# Case Study: An Antibody Fv Against a Winged Helix-Turn-Helix Regulator

Target, a winged helix-turn-helix transcriptional regulator from Halobacteria: MNDGPEVAALAAVLEDDCARTILVATREDALSVSELADACGVSEPTVYRRLETLRERDLIEERTRFDADGHHHGVFTASVERVAFRIAADGVDVEIARRSSMADRFTDIVEGL

Starting antibody Fv, heavy chain (HC) and light chain (LC), each numbered sequentially: VH: EVQLLESGGDLIQPGGSLRLSCAASGVTISTRSRSWVRQAPGKGLEWVSIIYTEGQTFYADSVKGRFTISRDNSKNTLYLQMHSLRAEDTAVYYCARPQTLYIMDVWGKGTTVTVSS VL: DIVMTQSPSFLSASVGDRVTITCRASQGVDMYLAWYQQKPGKAPKLLIQAASVLASGVPSRFSGSGSGTEFTLTISSLQPEDFATYYCQQSGKLPFTFGQGTKVEIK

In silico complex, binder last:
């Protein structure tokens, strides 16, 4: 496994202002593409591209909201809590600490009791 | 890279039952939405069913009550259980991965179901 | 159900032509619109997502536009490998629905 390309790709994602805004805005709230476009001050297609990049690296999670008429829409929550870069003898490593999903957090609470 | 591979298509008589499988490979296993889409010979595409990440399931009216979508996340496998098959169910069945805005970015190769007496 | 109507259903064109295919939804679908290419015996391939976003690995001669109820797929200079059937699909409301397809053939 080549750590260099993954490190560079993650750094490039976090360098992007819109991607960082998305992660911060979705830390505590589940937001739609239109809500994120407003938050970032960019077009919805631009948010869509950023969300795809974040999803490919498992940094964001999509959930579905349903209404009574059969409409649905995706809302997004950050699935990452911390990204840590480590200088090791054989190169730079990256460690991602991920947030628990709602289901996982519920399971952890029950098992911890 | 994500790859989807369907299996279980067969020739079957009307009223019969069949279970299709879709194995996902080439990436870390994850819990994501999955969908079935079919295409009758010489016809267009028809959405069949979806299972969302949250576990909710929905079906096209043409198959509601006869087909059941399910998944086994430990095996990274999607299923379509079909009952009371009819001639109009004859099609190539594709497994597809909905992504952002539920647009299907990855498709399997398809498995053929033929319902004939 | 949201009915997706493509125009034209059939198109004959020459290599190098500019090709435009339209897709009309019976109700608004926002940006929940995709375009697929399908060659005989093959699975559909995603070309355009979110109405206007080019999918990975798709040549830049393909473009999508529109929102709400009217959408357009454009091929700026048709190539030999572009002769195929094209489908639009809405994903804004269940059931998801496809257009009837546009077959693009050599003139």

Every structure and every binding effect described here is computed from models, not measured, and should be read as a prediction.

1. The first mutant combines HC S30T, E54Q, Q56R and T100I. In the starting design, S30 in CDR-H1 has no steady target contact. In CDR-H2, E54 packs against target R63 and T64 and its side chain hydrogen-bonds to the backbone of T64, while Q56 packs against target F66. T100 in CDR-H3 touches target Y48 and F76 and hydrogen-bonds to R55. With these four mutations, the overall complex is predicted to be more tightly bound, so all four enter the baseline. I100 now packs against target Y48, L51, R55 and F76, and its backbone hydrogen-bonds to Y48. R56 stays on F66, Q54 keeps only R63, and T30 lies at the edge of D58. The larger nonpolar side chain at 100 may bury more surface, though the four effects cannot be separated.

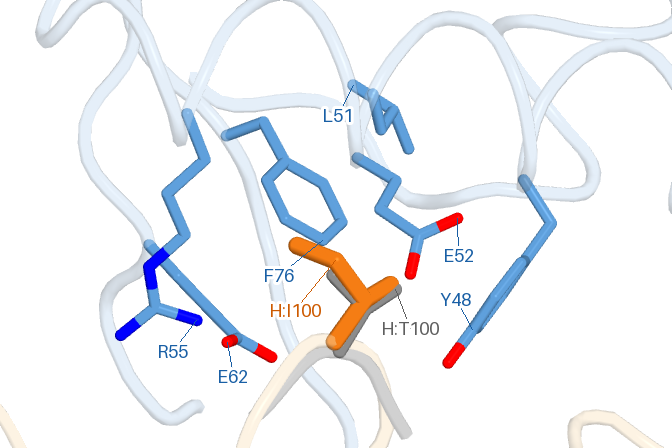
Close-up of HC T100I with target Y48, L51, E52, R55, E62 and F76; the old side chain is gray, the new one orange and the target's residues blue. The close-ups each come from a single predicted structure, whose polar contacts are dashed; a bond that most other predictions lack is treated as absent in the text.

2. This mutant joins HC F58Y in CDR-H2 to HC Q99S in CDR-H3. F58 packs against target F66, and Q99 hydrogen-bonds to target R55. After F58Y + Q99S, the predicted affinity for the target is about the same, and the baseline stands. Y58 still covers F66, while S99 only grazes Y48, E52 and R55. HC I100 gains packing and a backbone hydrogen bond with target E52, but HC R32 loses its salt bridge with D58 and LC Q49 its hydrogen bond with E52. These gains and losses may roughly cancel.

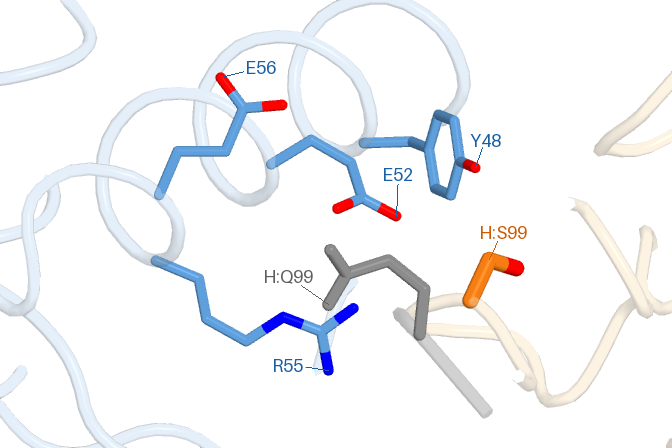
Close-up of HC Q99S with target Y48, E52, R55 and E56.

3. HC Y52D in CDR-H2 is paired with LC S52L in CDR-L2. HC Y52 packs against target T64, F66 and H72 and hydrogen-bonds to H72; LC S52 sits at the margin of target P45. Once Y52D + S52L are made, the interaction with the target is predicted to be undermined, and neither mutation is kept. D52 makes no steady contact, whereas L52 now packs against P45. A likely reason is that a small, charged side chain cannot replace the packing of an aromatic ring, although the pair was tested together.

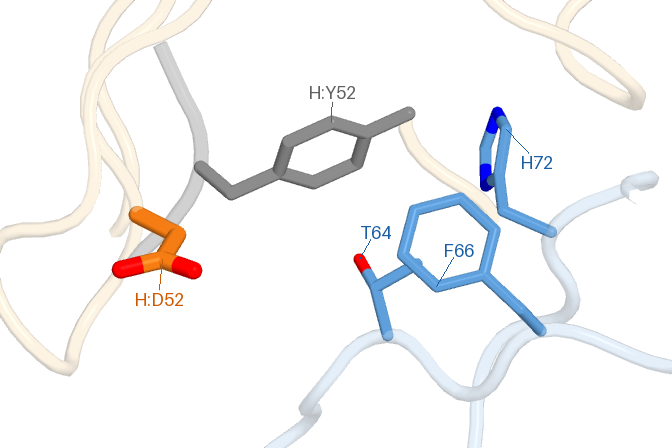
Close-up of HC Y52D with target T64, F66 and H72.

4. Four LC mutations are combined: D30Y and Y32S in CDR-L1, S52G in CDR-L2 and S91Y in CDR-L3. D30 lies near target E44, a like charge. Y32 packs against target H73 and its side chain hydrogen-bonds to the backbone of G74. S52 is marginal to P45, and the backbone of S91 hydrogen-bonds to H72. In the D30Y + Y32S + S52G + S91Y variant, the predicted bond with the target is far weaker than in the baseline, which is retained. The model gives no dependable placement for the mutant, so its new contacts cannot be read. Losing the aromatic ring at 32 may contribute, but no single mutation can be blamed.

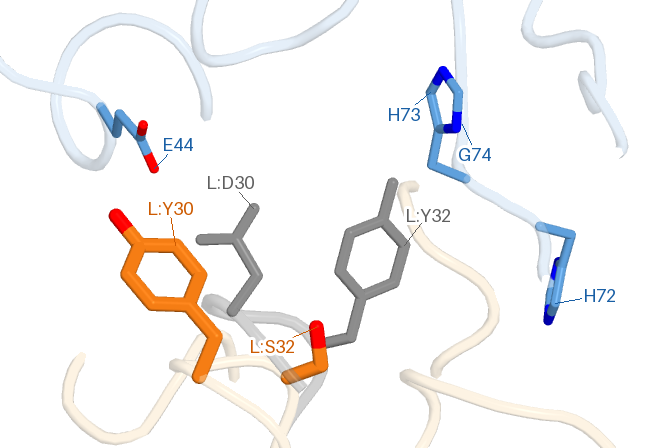
Close-up of LC D30Y and Y32S with target E44, H72, H73 and G74.

5. HC R97K is made alone. R97 belongs to CDR-H3 but has no steady contact with the target. R97K in the binder: likely on par with the baseline, which does not change. K97 also stays clear of the target, and the only noted loss is packing between HC Y102 and target G74. The swap keeps the positive charge, which may be why so little changes.

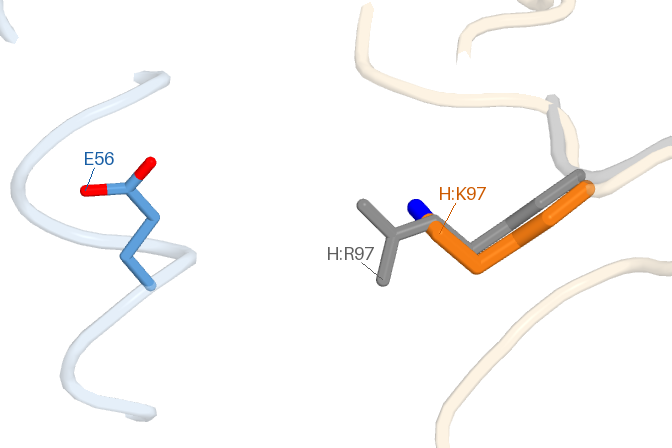
Close-up of HC R97K with target E56.

6. HC L101I in CDR-H3 is combined with LC G92N in CDR-L3. L101 packs against target Y48, and G92 shares a backbone-to-backbone hydrogen bond with target H72. With L101I + G92N, the overall complex is predicted to be more loosely bound, and both are dropped. The mutant's pose is too uncertain to show what replaces these contacts. Asparagine adds bulk where glycine has none, which may disturb the close backbone pairing, but the share of each mutation is unknown.

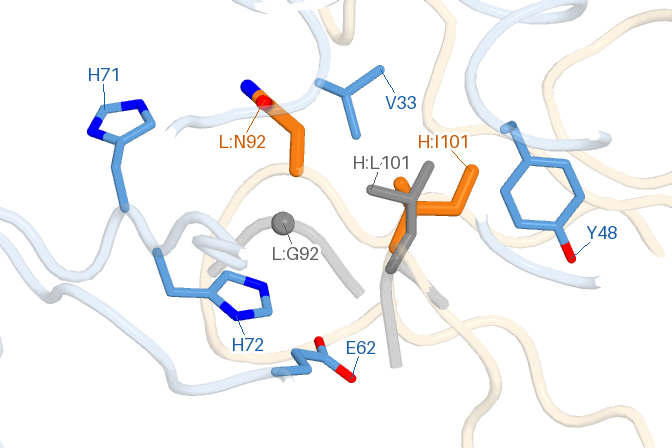
Close-up of HC L101I and LC G92N with target V33, Y48, E62, H71 and H72.

7. Three CDR-H2 mutations, HC T53H, Q54N and F58W, join LC K93H in CDR-L3. T53 is marginal to target E61 and E62, Q54 packs against R63, and F58 packs against F66. K93 lies on target G70 and H71, and its side chain hydrogen-bonds to the backbone of D69. After T53H + Q54N + F58W + K93H, the predicted affinity for the target is lower, and the baseline is unchanged. H53 gains R63 and H93 hydrogen-bonds to H71, but N54 and W58 have no steady contacts. The bulkier tryptophan may fit poorly beside F66, although the result belongs to the whole group.

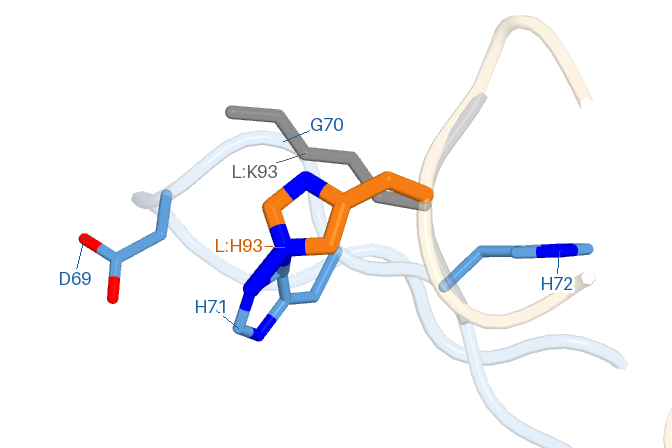
Close-up of LC K93H with target D69, G70, H71 and H72.

8. HC R56F in CDR-H2 is paired with LC F96Y in CDR-L3. R56 packs against target F66, and F96 packs against target H72. Once R56F + F96Y are made, the interaction with the target is predicted to be severely undermined, and neither is carried forward. The model does not settle on a trustworthy arrangement. The earlier contacts do not explain so large a loss, since both new side chains are aromatic and could in principle still pack.

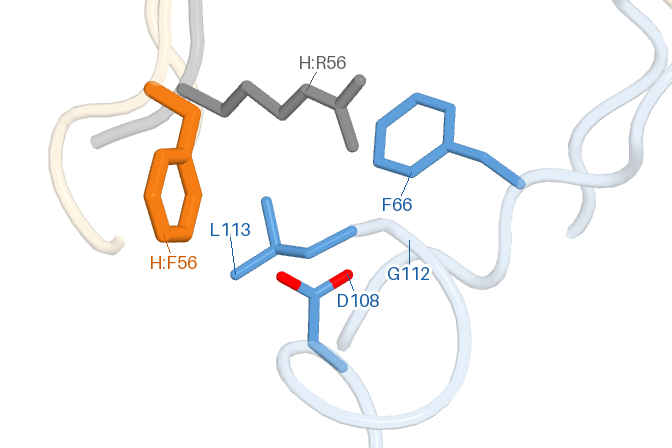
HC R56F, laid onto the earlier design's pose, with target F66, D108, G112 and L113.

9. HC I100Y and Y102V, both in CDR-H3, are combined with LC Y32T in CDR-L1 and V53I in CDR-L2. I100 packs against target Y48, L51, R55 and F76. Y102 packs against E62, T64, H72 and G74 and hydrogen-bonds to T64. LC Y32 touches H73 and G74, and V53 packs against P45, Y48 and R49. In the I100Y + Y102V + Y32T + V53I variant, the predicted bond with the target is far weaker than in the baseline, which stays in place. No reliable new contacts can be listed. Valine at 102 has neither the ring nor the hydroxyl of tyrosine, a plausible but unisolated cause.

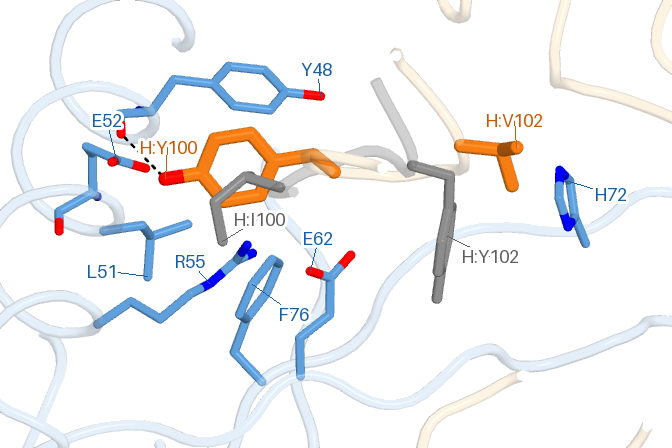
Close-up of HC I100Y and Y102V with target Y48, L51, E52, R55, E62, H72 and F76.

10. HC F58Y is now tested alone. F58, in CDR-H2, packs against target F66. F58Y in the binder: likely on par with the baseline, which remains as it was. Y58 still packs against F66, although the model loses the hydrogen bond between HC Q99 and target R55. Tyrosine keeps the aromatic ring, which probably accounts for the preserved packing.

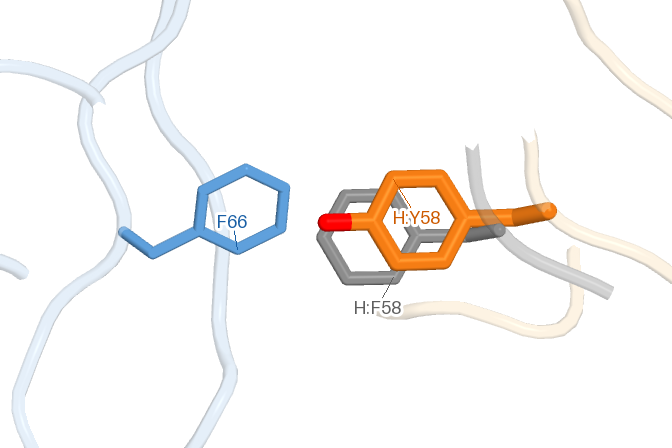
Close-up of HC F58Y with target F66.

11. HC Q99S in CDR-H3 returns, this time with LC F96L in CDR-L3. Q99 hydrogen-bonds to target R55, and F96 packs against target H72. With Q99S + F96L, the overall complex is predicted to be more tightly bound, and both mutations join the baseline. S99 and L96 themselves make only marginal contacts. Elsewhere, HC Q54 gains T64, and HC I100 gains packing and a backbone hydrogen bond with E52, while the HC R32 to D58 salt bridge disappears. The smaller side chains may let neighboring residues settle closer, but F96L is never tested alone.

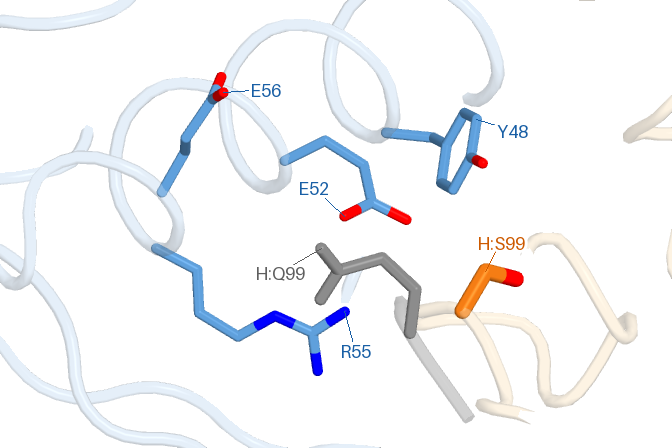
Close-up of HC Q99S with target Y48, E52, R55 and E56.

12. Four HC mutations are made together: Q54E and R56S in CDR-H2, S99K and I100L in CDR-H3. Q54 packs against target T64 and its side chain hydrogen-bonds to that residue's backbone; R56 packs against F66. S99 is marginal to Y48, E52 and R55, while I100 packs against Y48, L51, E52, R55 and F76. After Q54E + R56S + S99K + I100L, the predicted affinity for the target is far lower, and none is kept. The mutant's interface cannot be modeled with confidence. K99 would bring a positive charge near target R55, a possible source of repulsion, but the group hides individual effects.

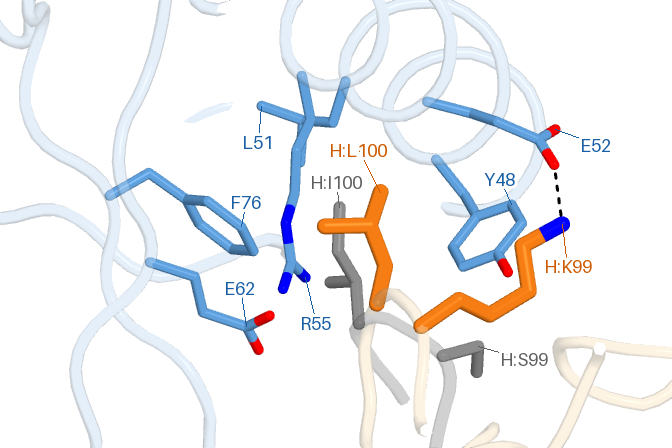
Close-up of HC I100L and S99K with target Y48, L51, E52, R55, E62 and F76.

13. HC T30S and F58Y are combined with LC Y32H and L94N. T30 has no steady target contact, F58 packs against target F66, and LC Y32 is marginal to H72 and H73. L94, in CDR-L3, packs against H72 and pairs backbone to backbone with G70. Once T30S + F58Y + Y32H + L94N are made, the interaction with the target is predicted to be undermined, and the baseline holds. Y58 keeps F66 and N94 keeps the G70 pairing, but the packing on H72 is gone, as is the HC I100 backbone hydrogen bond to E52. Polar asparagine may be a poorer packing partner than leucine, though the group leaves this unproven.

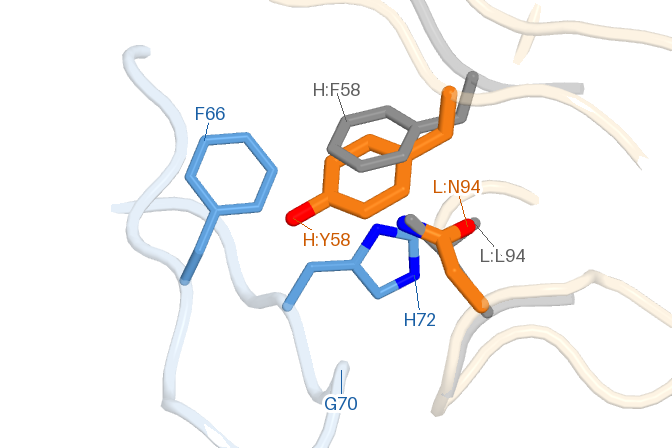
Close-up of LC L94N and HC F58Y with target F66, G70 and H72.

14. LC L33F is made alone. L33 lies in CDR-L1 but has no steady contact with the target. In the L33F variant, the bond with the target is predicted to be stronger than in the baseline, and F33 is carried forward. F33 does not touch the target steadily either, so the contacts do not explain the gain. An indirect effect of the larger aromatic side chain within the binder is possible.

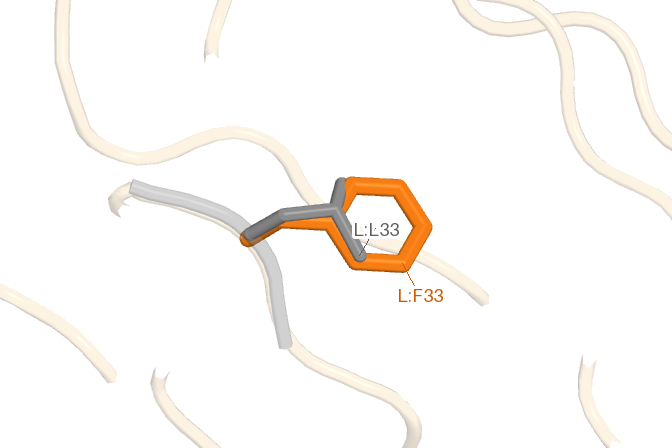
Close-up of LC L33F, with no target residue near enough to be drawn.

15. HC S99D in CDR-H3 is paired with LC K93N in CDR-L3. S99 is marginal to target E52 and R55. K93 packs against G70 and H71, and its side chain hydrogen-bonds to the backbone of D69. S99D + K93N in the binder: likely a far poorer binder than the baseline, so both are rejected. The mutant has no dependable pose. D99 would place a negative charge near target E52, which may repel it, but K93N could matter as much.

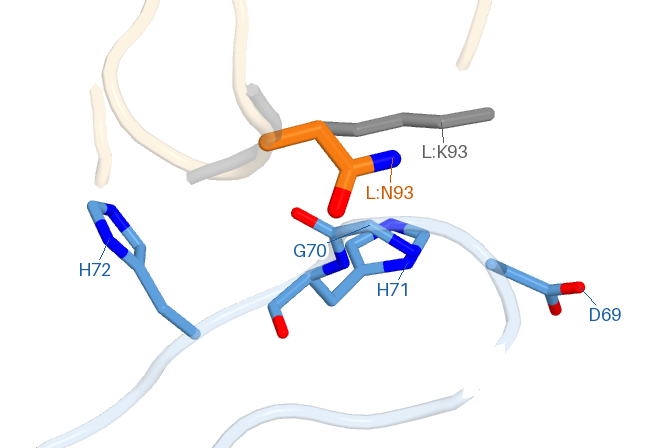
LC K93N, laid onto the earlier design's pose, with target D69, G70, H71 and H72.

16. HC R32H in CDR-H1 is combined with HC F58Y in CDR-H2. R32 packs against target R55 despite the like charge and forms a salt bridge with E56; F58 packs against F66. With R32H + F58Y, the overall complex is predicted to be about as tightly bound, and the baseline stays. H32 packs against R55 and hydrogen-bonds to it, while Y58 remains on F66. The new hydrogen bond may offset the lost salt bridge.

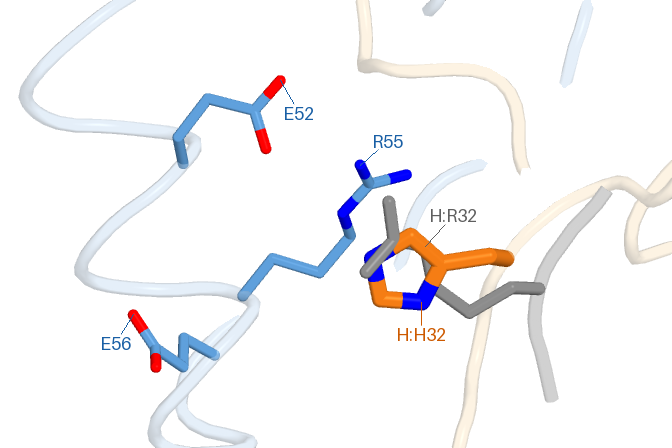
Close-up of HC R32H with target E52, R55 and E56.

17. Four HC mutations come together: T28S and R32P in CDR-H1, Y52R in CDR-H2 and L101R in CDR-H3. T28 is marginal to target E56, and R32 contacts R55 and E56. Y52 packs against T64, F66 and H72 and hydrogen-bonds to H72, while L101 packs against Y48. After T28S + R32P + Y52R + L101R, the predicted affinity for the target is far lower, and all four are discarded. The model offers no firm new interface. Replacing the aromatic ring at 52 with a charged chain may be costly, but so may the other changes.

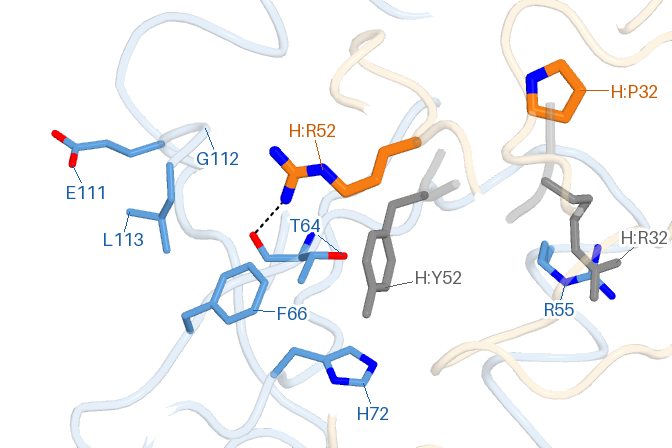
Close-up of HC Y52R and R32P with target R55, T64, F66, H72, E111, G112 and L113.

18. HC Y52K is made alone. Y52, in CDR-H2, packs against target T64, F66 and H72 and hydrogen-bonds to H72. Once Y52K is made, the interaction with the target is predicted to be severely undermined, and Y52 stays. The lysine has no confident placement. Because this mutation stands alone, the loss can be assigned to it: lysine probably cannot supply the aromatic packing that tyrosine gives.

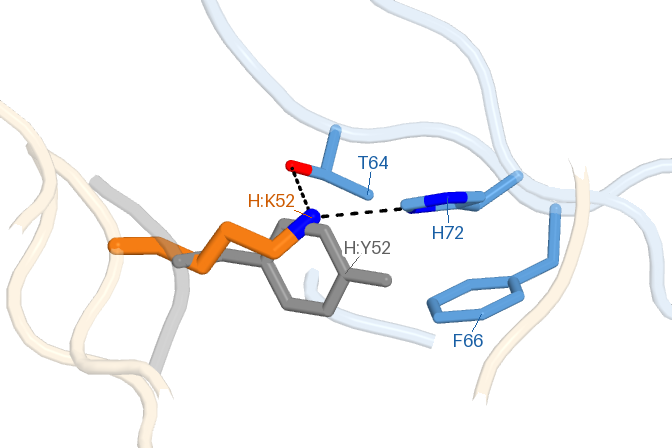
Close-up of HC Y52K with target T64, F66 and H72.

The overall best is the mutant from paragraph 14, predicted to bind far better than the starting design. It carries HC S30T, E54Q, Q56R, Q99S and T100I with LC L33F and F96L.

Final design, HC and LC: VH: EVQLLESGGDLIQPGGSLRLSCAASGVTITTRSRSWVRQAPGKGLEWVSIIYTQGRTFYADSVKGRFTISRDNSKNTLYLQMHSLRAEDTAVYYCARPSILYIMDVWGKGTTVTVSS VL: DIVMTQSPSFLSASVGDRVTITCRASQGVDMYFAWYQQKPGKAPKLLIQAASVLASGVPSRFSGSGSGTEFTLTISSLQPEDFATYYCQQSGKLPLTFGQGTKVEIK

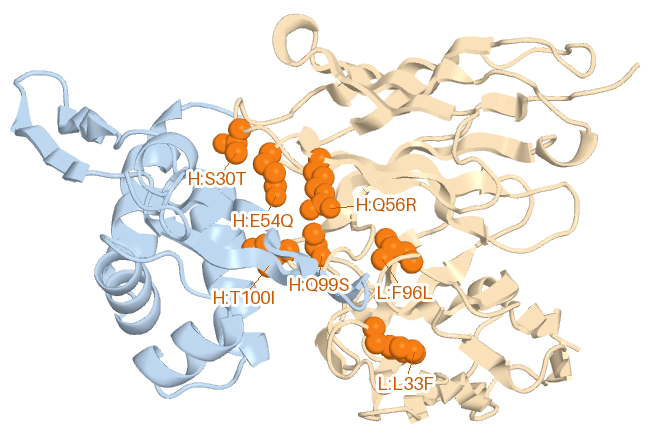
The whole final complex, with the target pale blue, the binder pale orange and the side chains that differ from the start shown as orange spheres.

What this target wants from a binder

The predictions most clearly favor an aromatic tyrosine at HC 52, set against target T64, F66 and H72. Lysine alone is predicted to be very damaging there, and aspartate and arginine appear only in losing groups. At HC 58 an aromatic ring over target F66 is enough: phenylalanine and tyrosine are interchangeable, while tryptophan loses the contact in a losing group.

In CDR-H3, the predictions favor small, uncharged serine at 99, isoleucine at 100 against target Y48, L51, E52, R55 and F76, leucine at 101 on Y48, and tyrosine at 102 near T64 and H72. Charged residues at 99 and the replacements tried at 100, 101 and 102 all fall in losing groups, so these preferences are suggestive rather than proven. HC 32 accepts histidine as well as arginine, and HC 97 tolerates lysine for arginine.

On the light chain, it seems prudent to keep G92, K93 and L94, which line target G70, H71 and H72, and Y32 in CDR-L1; their replacements appear only in losing groups. Phenylalanine at LC 33 is favored without touching the target, a reminder that contacts alone do not account for every predicted gain.